# Editing an antibody Fv against an archaeal aspartyl protease

The starting design is an antibody Fv that sits on an aspartyl protease from unclassified Euryarchaeota, possibly one domain of it. All structures and binding outcomes here are computer predictions, not measurements.

Target: MGIVHCNATLFSPDRSRSAAIELLVDTGSTLTWVPEEIATELGVRPSGIGEFQTGDGKTIHRPIGEAPLEVAGRRLTVPIAFARPEDARVLGVTAMEILTLVVDPVTRSLSATGRYLFLRLAA

Starting design: VH: EVKLEESGGGLVQPGGSMKLSCATSGFDFNKFTFDWVRQSPEKGLEWVAEIDNKGMGYATYYAESVKGRFTISRDDSKRRVYLQMNTLRAEDTGIYYCTGRLSRFFPFLYWGQGTLVTVSA VL: DVVMTQTPLSLPVSLGNQASISCRSSQSLLEKQGFNFLHWYLQKPGQSPKLLIYKASNRASGVPDRFSGSGSGTDFTLKISRVEAEDLGVYFCSQLLQLPYTFGSGTKLEIK

Here is the predicted structure of the unmutated complex.
């Protein structure tokens, strides 16, 4: 199994507008990286700046925020980074966990389990 | 400082077994995907096995030439990667490198110095 | 399997001259977002491989700008504009787009 892609829908903050995007599944990325132009067009605004290590060990800074994202029939607001054209557009770990997504290595597709991890330690 | 250090190589007879270990430090081990790559004069560099991180369910993948004989594993708490090699053959002889990459989108970024495995009667 | 073909296998060069190494793949390495999953490594004598160029044209940290990569799809080139003694070793290309990951056979760069 090589590179895995998924189809996602990015929404405006009020969810009245949307755009289809294609993402690489990248569990090495904390945040989901969406195209900056598309996010801006949908009215998704940055809420801060994130620091990121690239695959060659360099450090970069990019705007970060949050937006509703739909993958495999599940839609919730997830944290995002705003990808420049030279950046990969990726589905990150936080979105996968929030949307309960798992990768089936045979079909190379994502599906939602509908189950969240809950761990409560005794006080 | 990033370090990957392989150990456990040596001389072994055909049909024998050996376990390689890769000790790591200086980077966020839990995020990384790890591979074993071997090098011999006859075949050059050859990918052997890969183990994904927790987010990908620790999925493992093997070259066809080693499938069923080798098992890659990792211990995130100890920041170590392992390669259990069973039913060794002469063609498994080579230098075995532990490599780390942030994810499948990225190249083999970190390489250890390698450990020599010699399979000879 | 994706076959990676490097040429030449041996490249004698005079110091200060340009060197050019070709890597061809049996299948396109261009993924849907426009990234080529073609990487170059240098293995200096007695050392493990080190990343040199990634995704066809991006220099790894610490790599001098005399190294450049180009190409897309199935045809890729590594160039060294002015070869220095520290550039000696074996250059490998690899594809990391699909399993099994595969490497070229290597190009040994030598002083003429």
């Amino acid at each position: 199994m090589g590179i895995v892609h998924c189809n996602a829908t990015l929404f405006s903050p009020d969810r009245s507008r949307s755009a289809a995007i294609e993402l690489l599944v990248d569990t090495g990325s904390t945040l989901t990286w969406v195209p900056e132009e598309i996010a801006t067009e949908l009215g998704v605004r940055p809420s801060g700046i994130g620091e990121f290590q690239t695959g060659d060990g360099k450090t970069i800074h990019r705007p970060i925020g949050e937006a509703p994202l739909e993958v495999a029939g599940r839609r919730l607001t997830v944290p995002i980074a705003f990808a420049r054209p030279e950046d990969a557009r990726v589905l990150g770990v936080t979105a996968m966990e929030i949307l309960t997504l798992v990768v089936d290595p045979v079909t190379r597709s994502l599906s939602a389990t509908g189950r969240y991890l809950f761990l409560r330690l005794a006080a | 400082e990033v370090k990957l250090e392989e150990s456990g190589g040596g001389l072994v007879q055909p049909g024998g077994s050996m376990k390689l270990s890769c000790a790591t430090s200086g980077f966020d081990f839990n995020k990384f995907t790890f591979d074993w790559v071997r090098q011999s004069p006859e075949k050059g560099l050859e990918w052997v096995a890969e183990i994904d991180n927790k987010g990908m369910g620790y999925a493992t993948y093997y070259a066809e030439s080693v499938k069923g004989r080798f098992t890659i594993s990792r211990d995130d708490s100890k920041r170590r990667v392992y390669l259990q090699m069973n039913t060794l053959r002469a063609e498994d002889t080579g230098i075995y490198y532990c490599t780390g990459r942030l994810s499948r989108f990225f190249p083999f970024l970190y390489w250890g110095q390698g450990t020599l495995v010699t399979v000879s009667a | 399997d994706v076959v990676m073909t490097q040429t030449p296998l041996s490249l004698p060069v005079s110091l200060g001259n340009q060197a050019s190494i070709s890597c061809r793949s049996s299948q396109s390495l261009l993924e849907k977002q426009g990234f080529n999953f073609l990487h170059w490594y240098l293995q200096k004598p007695g050392q493990s491989p080190k990343l040199l160029i990634y995704k066809a044209s991006n220099r790894a940290s610490g790599v001098p700008d005399r190294f450049s990569g180009s190409g897309s799809g199935t045809d890729f080139t590594l160039k060294i504009s002015r070869v220095e003694a520290e550039d000696l070793g074996v250059y490998f290309c690899s594809q990391l787009l699909q399993l099994p990951y595969t490497f070229g056979s290597g190009t040994k760069l030598e002083i003429k």

Numbering runs sequentially along each chain. Binder residues are marked VH or VL, and all others belong to the target. CDR-H3 reaches G2, L24, D26, G55, D56 and A88, while CDR-H2 meets T27. CDR-L1 covers strand residues H5, E22, L24 and R89, and CDR-L3 touches M1. The starting design is the current lead until an edit improves on it.

## VH S to N at position 103

What does a larger polar side chain do in CDR-H3? The modelled interface deteriorates, and the edit is dropped. VH N103 keeps serine's hydrogen bond to D26 and adds contact with it, so the contacts leave the loss unexplained.

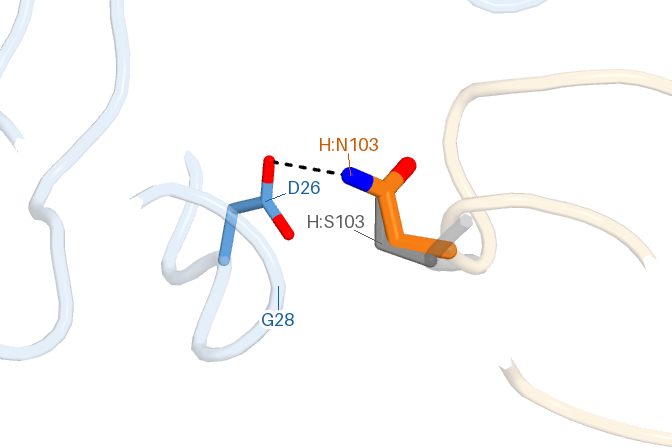
VH S to N at position 103 near D26 and G28, with the old side chain gray, the new one orange and target residues blue. These views use one predicted model apiece and draw its polar contacts as dashes; the discussion ignores those that don't recur across predictions.

## VH L to Y at position 109, VL Y to R at position 54

How does this pair fare? The modelled interface is about the same, and neither edit is kept. Both original residues lie against D56, with VL Y54 hydrogen bonding to it. Their replacements only graze it, and the arginine forms no salt bridge.

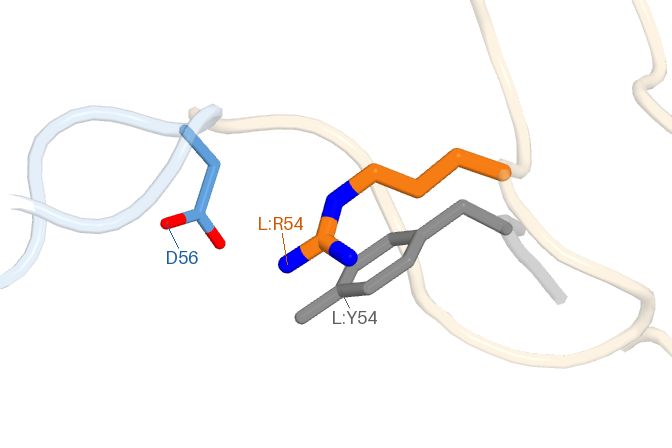
VL Y to R at position 54, beside D56.

## VH D to N at position 52

Does removing a CDR-H2 charge matter? The modelled interface holds level, so aspartate stays. Neither side chain makes lasting contact with the target.

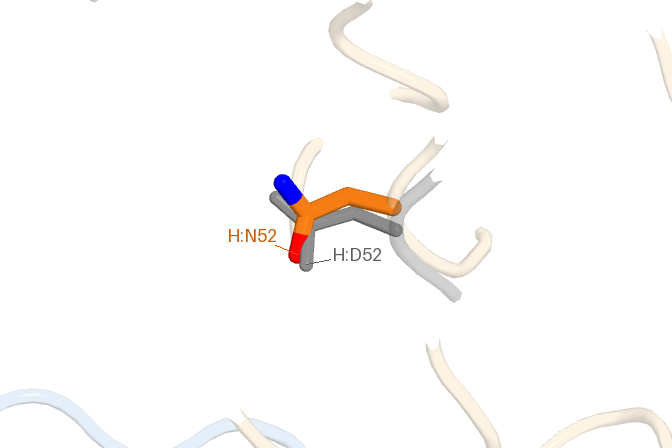
VH D to N at position 52, with no target residue near enough to draw.

## VL E to D at position 31

What follows from shortening this CDR-L1 acid? Little changes in the modelled interface, and the current lead stands. Aspartate preserves the hydrogen bond to H5 and rests against it, suggesting that either length suits this histidine.

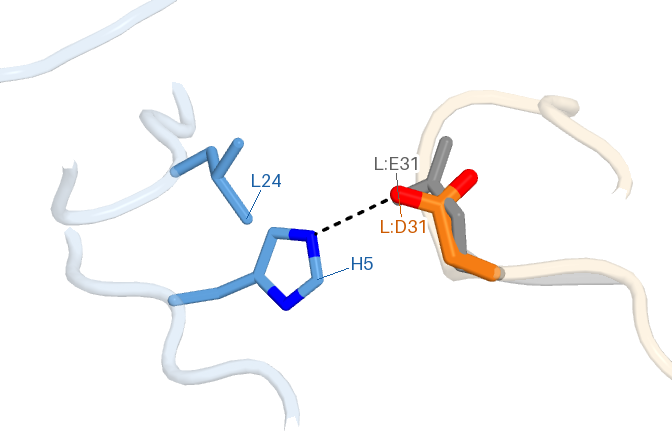
VL E to D at position 31, near H5 and L24.

## VH R to S at position 104

What happens when a long, charged CDR-H3 residue becomes small? The modelled interface improves, and this becomes the current lead. Arginine hydrogen bonds to the G2 backbone, whereas serine only brushes G2, I3 and V25. However, VH E50 and VL Y101 gain hydrogen bonds to the M1 backbone, and VH M56 gains contact with M1. Removing bulk may let the target's N-terminus settle in, although VH N53 loses a bond to T27.

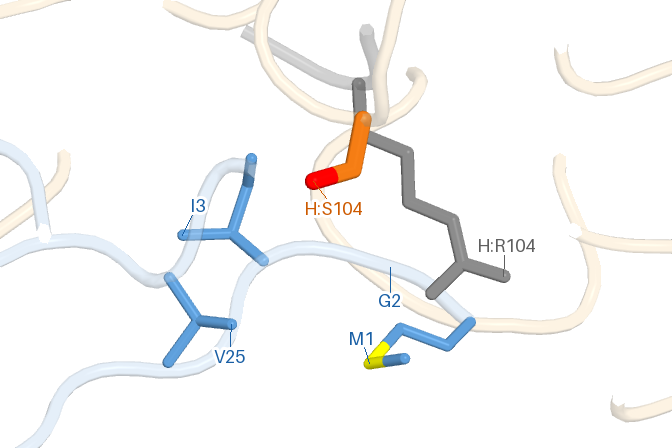
VH R to S at position 104, among M1, G2, I3 and V25.

## VH F to Y at position 105, VL F to L at position 35

What comes of replacing these phenylalanines? Together the edits make the modelled interface deteriorate, and both are discarded. VH Y105 still covers L24 and A88, but VL L35 scarcely reaches A88, and VL Q33 loses contact with L24. Looser packing may be responsible, though neither edit is tested alone.

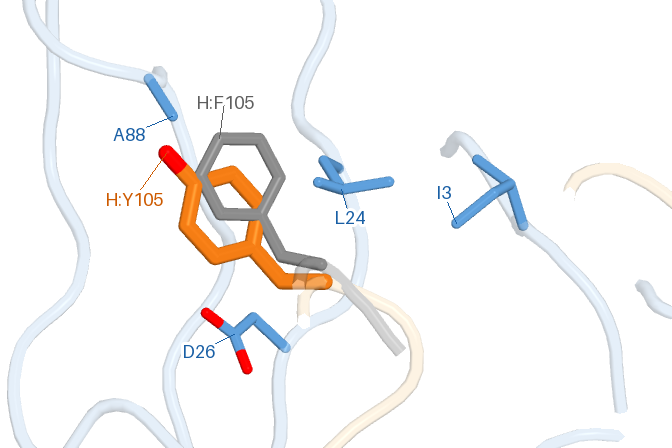
VH F to Y at position 105, near I3, L24, D26 and A88.

## VL Q to L at position 33

How does a hydrophobic residue fare in this CDR-L1 position? The modelled interface deteriorates, so glutamine remains. Glutamine hydrogen bonds to the backbones of E22 and R89. Leucine lies against H5, E22 and L24, but can bond to R89 only through its own backbone. The missing amide is a plausible cause.

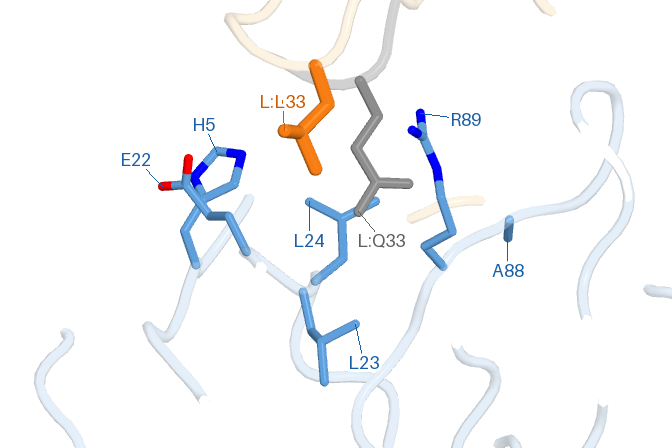
VL Q to L at position 33, near H5, E22, L24 and R89.

## VH K to R at position 31

Does swapping basic residues in CDR-H1 count? The modelled interface is essentially unchanged, and lysine stays. Lysine skims T30 and arginine skims T27 through T30, neither engaging firmly.

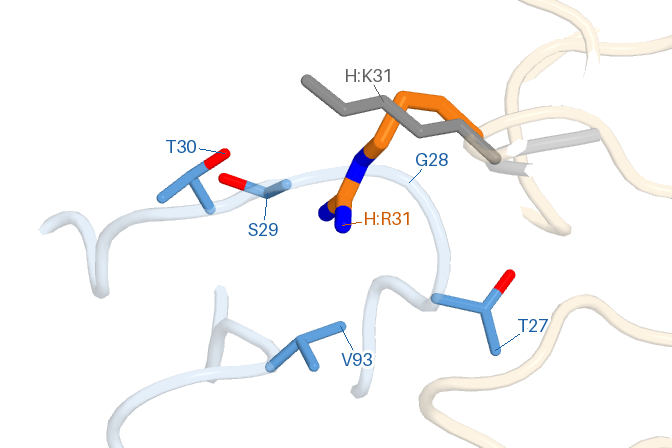
VH K to R at position 31, beside T27 through T30 and V93.

## VL L to T at position 99

What does a smaller, more polar CDR-L3 residue do? It leaves the modelled interface level and is not adopted. Threonine contacts M1 as leucine does, and VH N53 regains its bond to T27 without evident benefit.

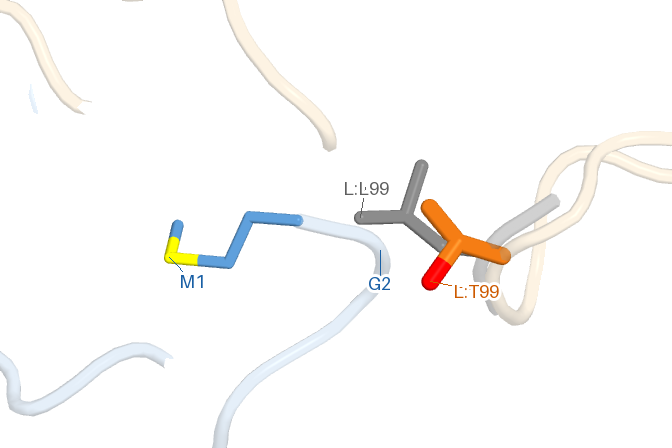
VL L to T at position 99, near M1 and G2.

## VH L to K at position 102

What does adding a charge to CDR-H3 bring? The modelled interface improves, and the edit joins the current lead. Leucine simply rests on G55, while lysine hydrogen bonds to its backbone. VH S103 also gains contact with G28, and VH S104 bonds to T27. A better-seated loop may outweigh the bonds lost from VL Q33 to E22 and VL Y54 to D56.

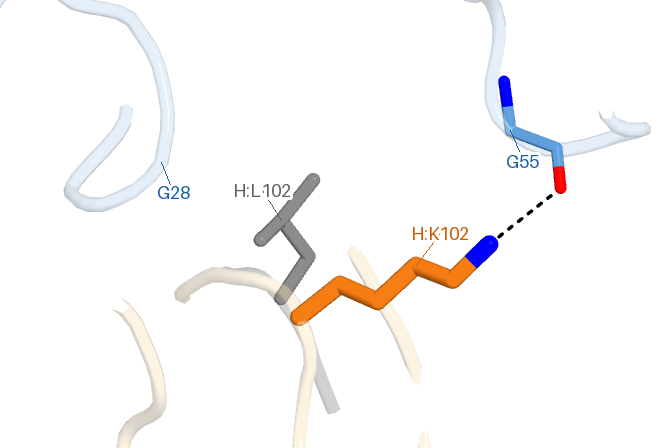
VH L to K at position 102, near G28 and G55.

## VL Q to L at position 33, revisited

How does this edit fare on the updated lead? The modelled interface deteriorates sharply, and it is rejected. Glutamine touches L24 and bonds to the R89 backbone. With leucine, the binder cannot be placed reliably, so there are no new contacts to interpret.

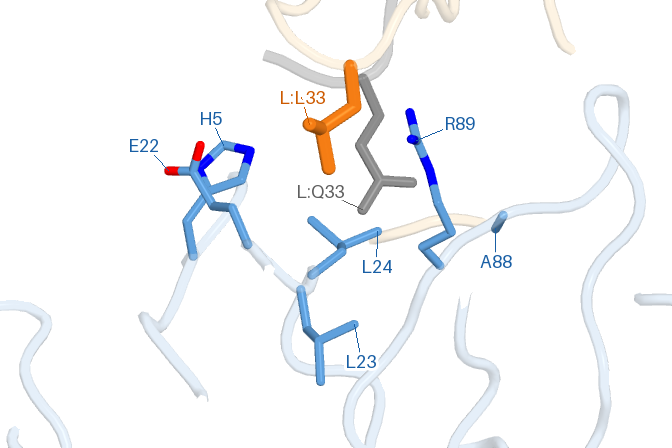
VL Q to L at position 33, with H5, E22, L24 and R89 nearby.

## VL F to Y at position 35, VL F to L at position 37

What do these CDR-L1 edits do together? The modelled interface improves, and both enter the current lead. VL Y35 keeps the ring against A88 and adds a hydrogen bond to its backbone. VL L37 holds the contact with I3, while VL Y101 trades its G2 contacts for packing against M1. The added hydroxyl may help, but credit belongs to the pair.

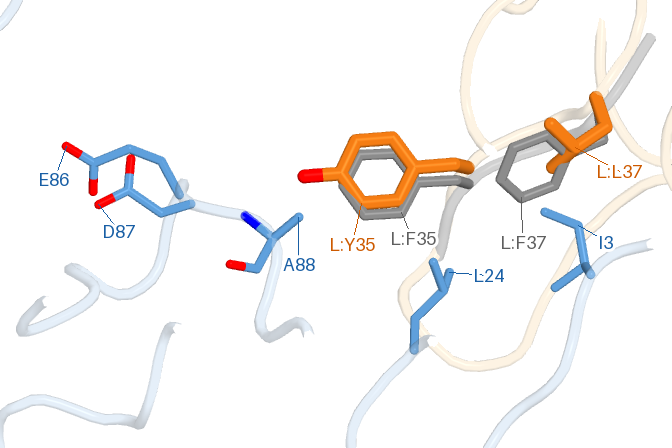
VL F to Y at position 35 and F to L at position 37, near I3, L24 and A88.

## VH D to N at position 52, revisited

What does this swap do in its new surroundings? The modelled interface deteriorates severely, so aspartate stays. Aspartate now grazes M1 and T27, and asparagine only M1. VH S104 loses its M1 contact and its backbone's bond to T27. The acid may support a loop arrangement absent when this edit was neutral, though its own faint contacts explain little.

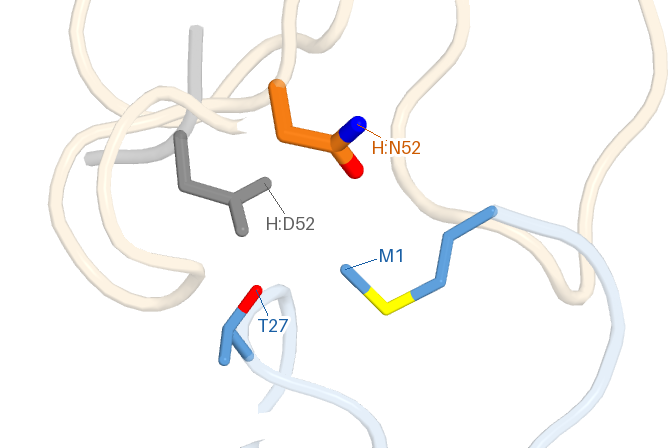
VH D to N at position 52, near M1 and T27.

## VH S to L at position 104, VH F to K at position 105

How does CDR-H3 respond to this pair? A large deterioration of the modelled interface follows, and neither edit is kept. VH L104 touches M1 but loses serine's hydrogen bonds to V25 and T27. VH K105 retains contact with L24 and A88 and adds a salt bridge to D26. The lost bonds may matter more, but the edits cannot be separated.

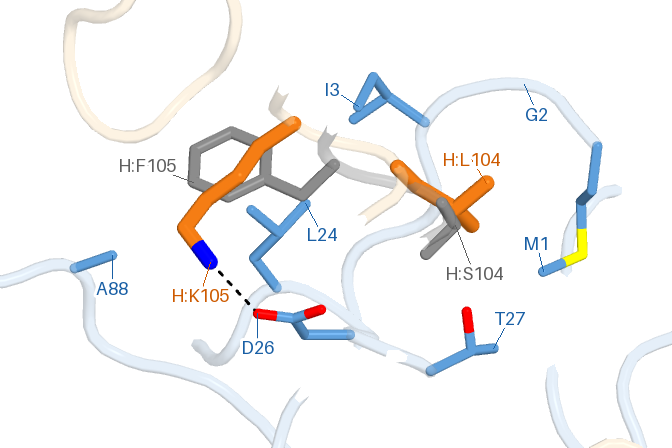
VH S to L at position 104 and F to K at position 105, near M1, L24, D26 and T27.

## VL L to P at position 99

What does proline do in CDR-L3? The modelled interface stays about level, and the current lead is retained. Proline still meets M1, while VL Y101 shifts its packing from M1 to G2. Position 99 appears tolerant.

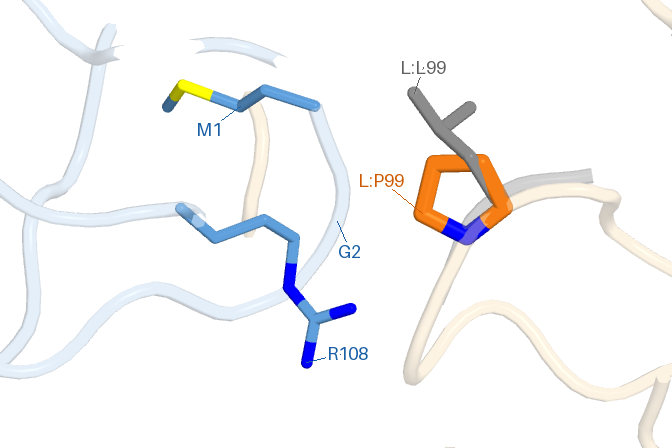
VL L to P at position 99, near M1, G2 and R108.

## VL Q to L at position 33, VL L to P at position 99

What happens when these edits are combined? The modelled interface deteriorates greatly, and both are dropped. VL P99 keeps the M1 contact, while VL L33 gives up the R89 backbone bond and lies along H5 and E22 through L24. Because proline alone is neutral on this lead, leucine is the likelier cause.

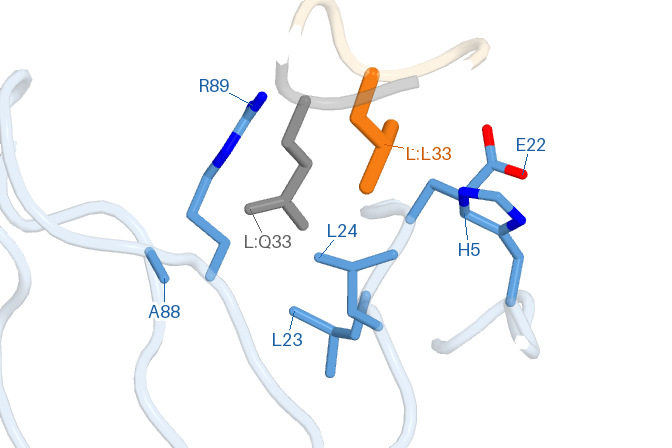
VL Q to L at position 33, beside H5, E22 through L24, and R89.

## The resulting design

The best design carries VH L to K at position 102 and R to S at position 104, plus VL F to Y at position 35 and F to L at position 37. Its modelled interface is confidently predicted and far better than the starting one.

Final design: VH: EVKLEESGGGLVQPGGSMKLSCATSGFDFNKFTFDWVRQSPEKGLEWVAEIDNKGMGYATYYAESVKGRFTISRDDSKRRVYLQMNTLRAEDTGIYYCTGRKSSFFPFLYWGQGTLVTVSA VL: DVVMTQTPLSLPVSLGNQASISCRSSQSLLEKQGYNLLHWYLQKPGQSPKLLIYKASNRASGVPDRFSGSGSGTDFTLKISRVEAEDLGVYFCSQLLQLPYTFGSGTKLEIK

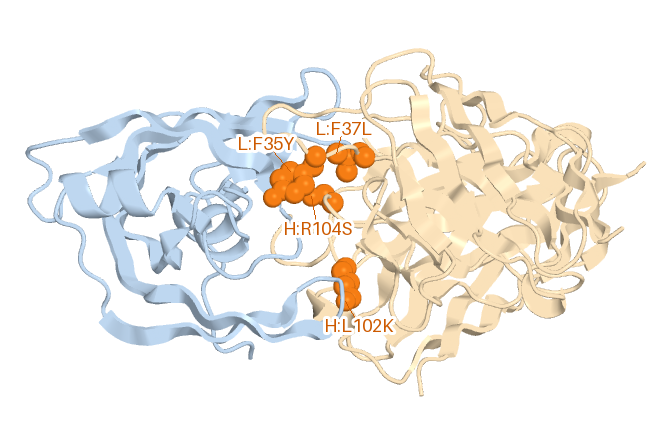
The final complex, with the target pale blue, the binder pale orange and changed side chains as orange spheres.

## What this target wants

The predictions favor polar side chains that reach the target's backbone: small VH S104 at V25 and T27, VL Q33 at R89, and VH E50 and VL Y101 at M1. They also favor VH S103 beside D26, and VL Y35 on A88 paired with VL L37 on I3. Lysine is preferred to leucine at VH 102, although its G55 bond is not among the final contacts. VH M56 and VH F105 supply hydrophobic packing, and VL K32 pairs with E22.

The predictions disfavor leucine at VL 33, asparagine at VH 103, bulky residues at VH 104 and, once the other edits are present, asparagine at VH 52. VH 31, VL 31 and VL 99 tolerate the replacements tried. Extra contacts alone do not ensure a better modelled interface.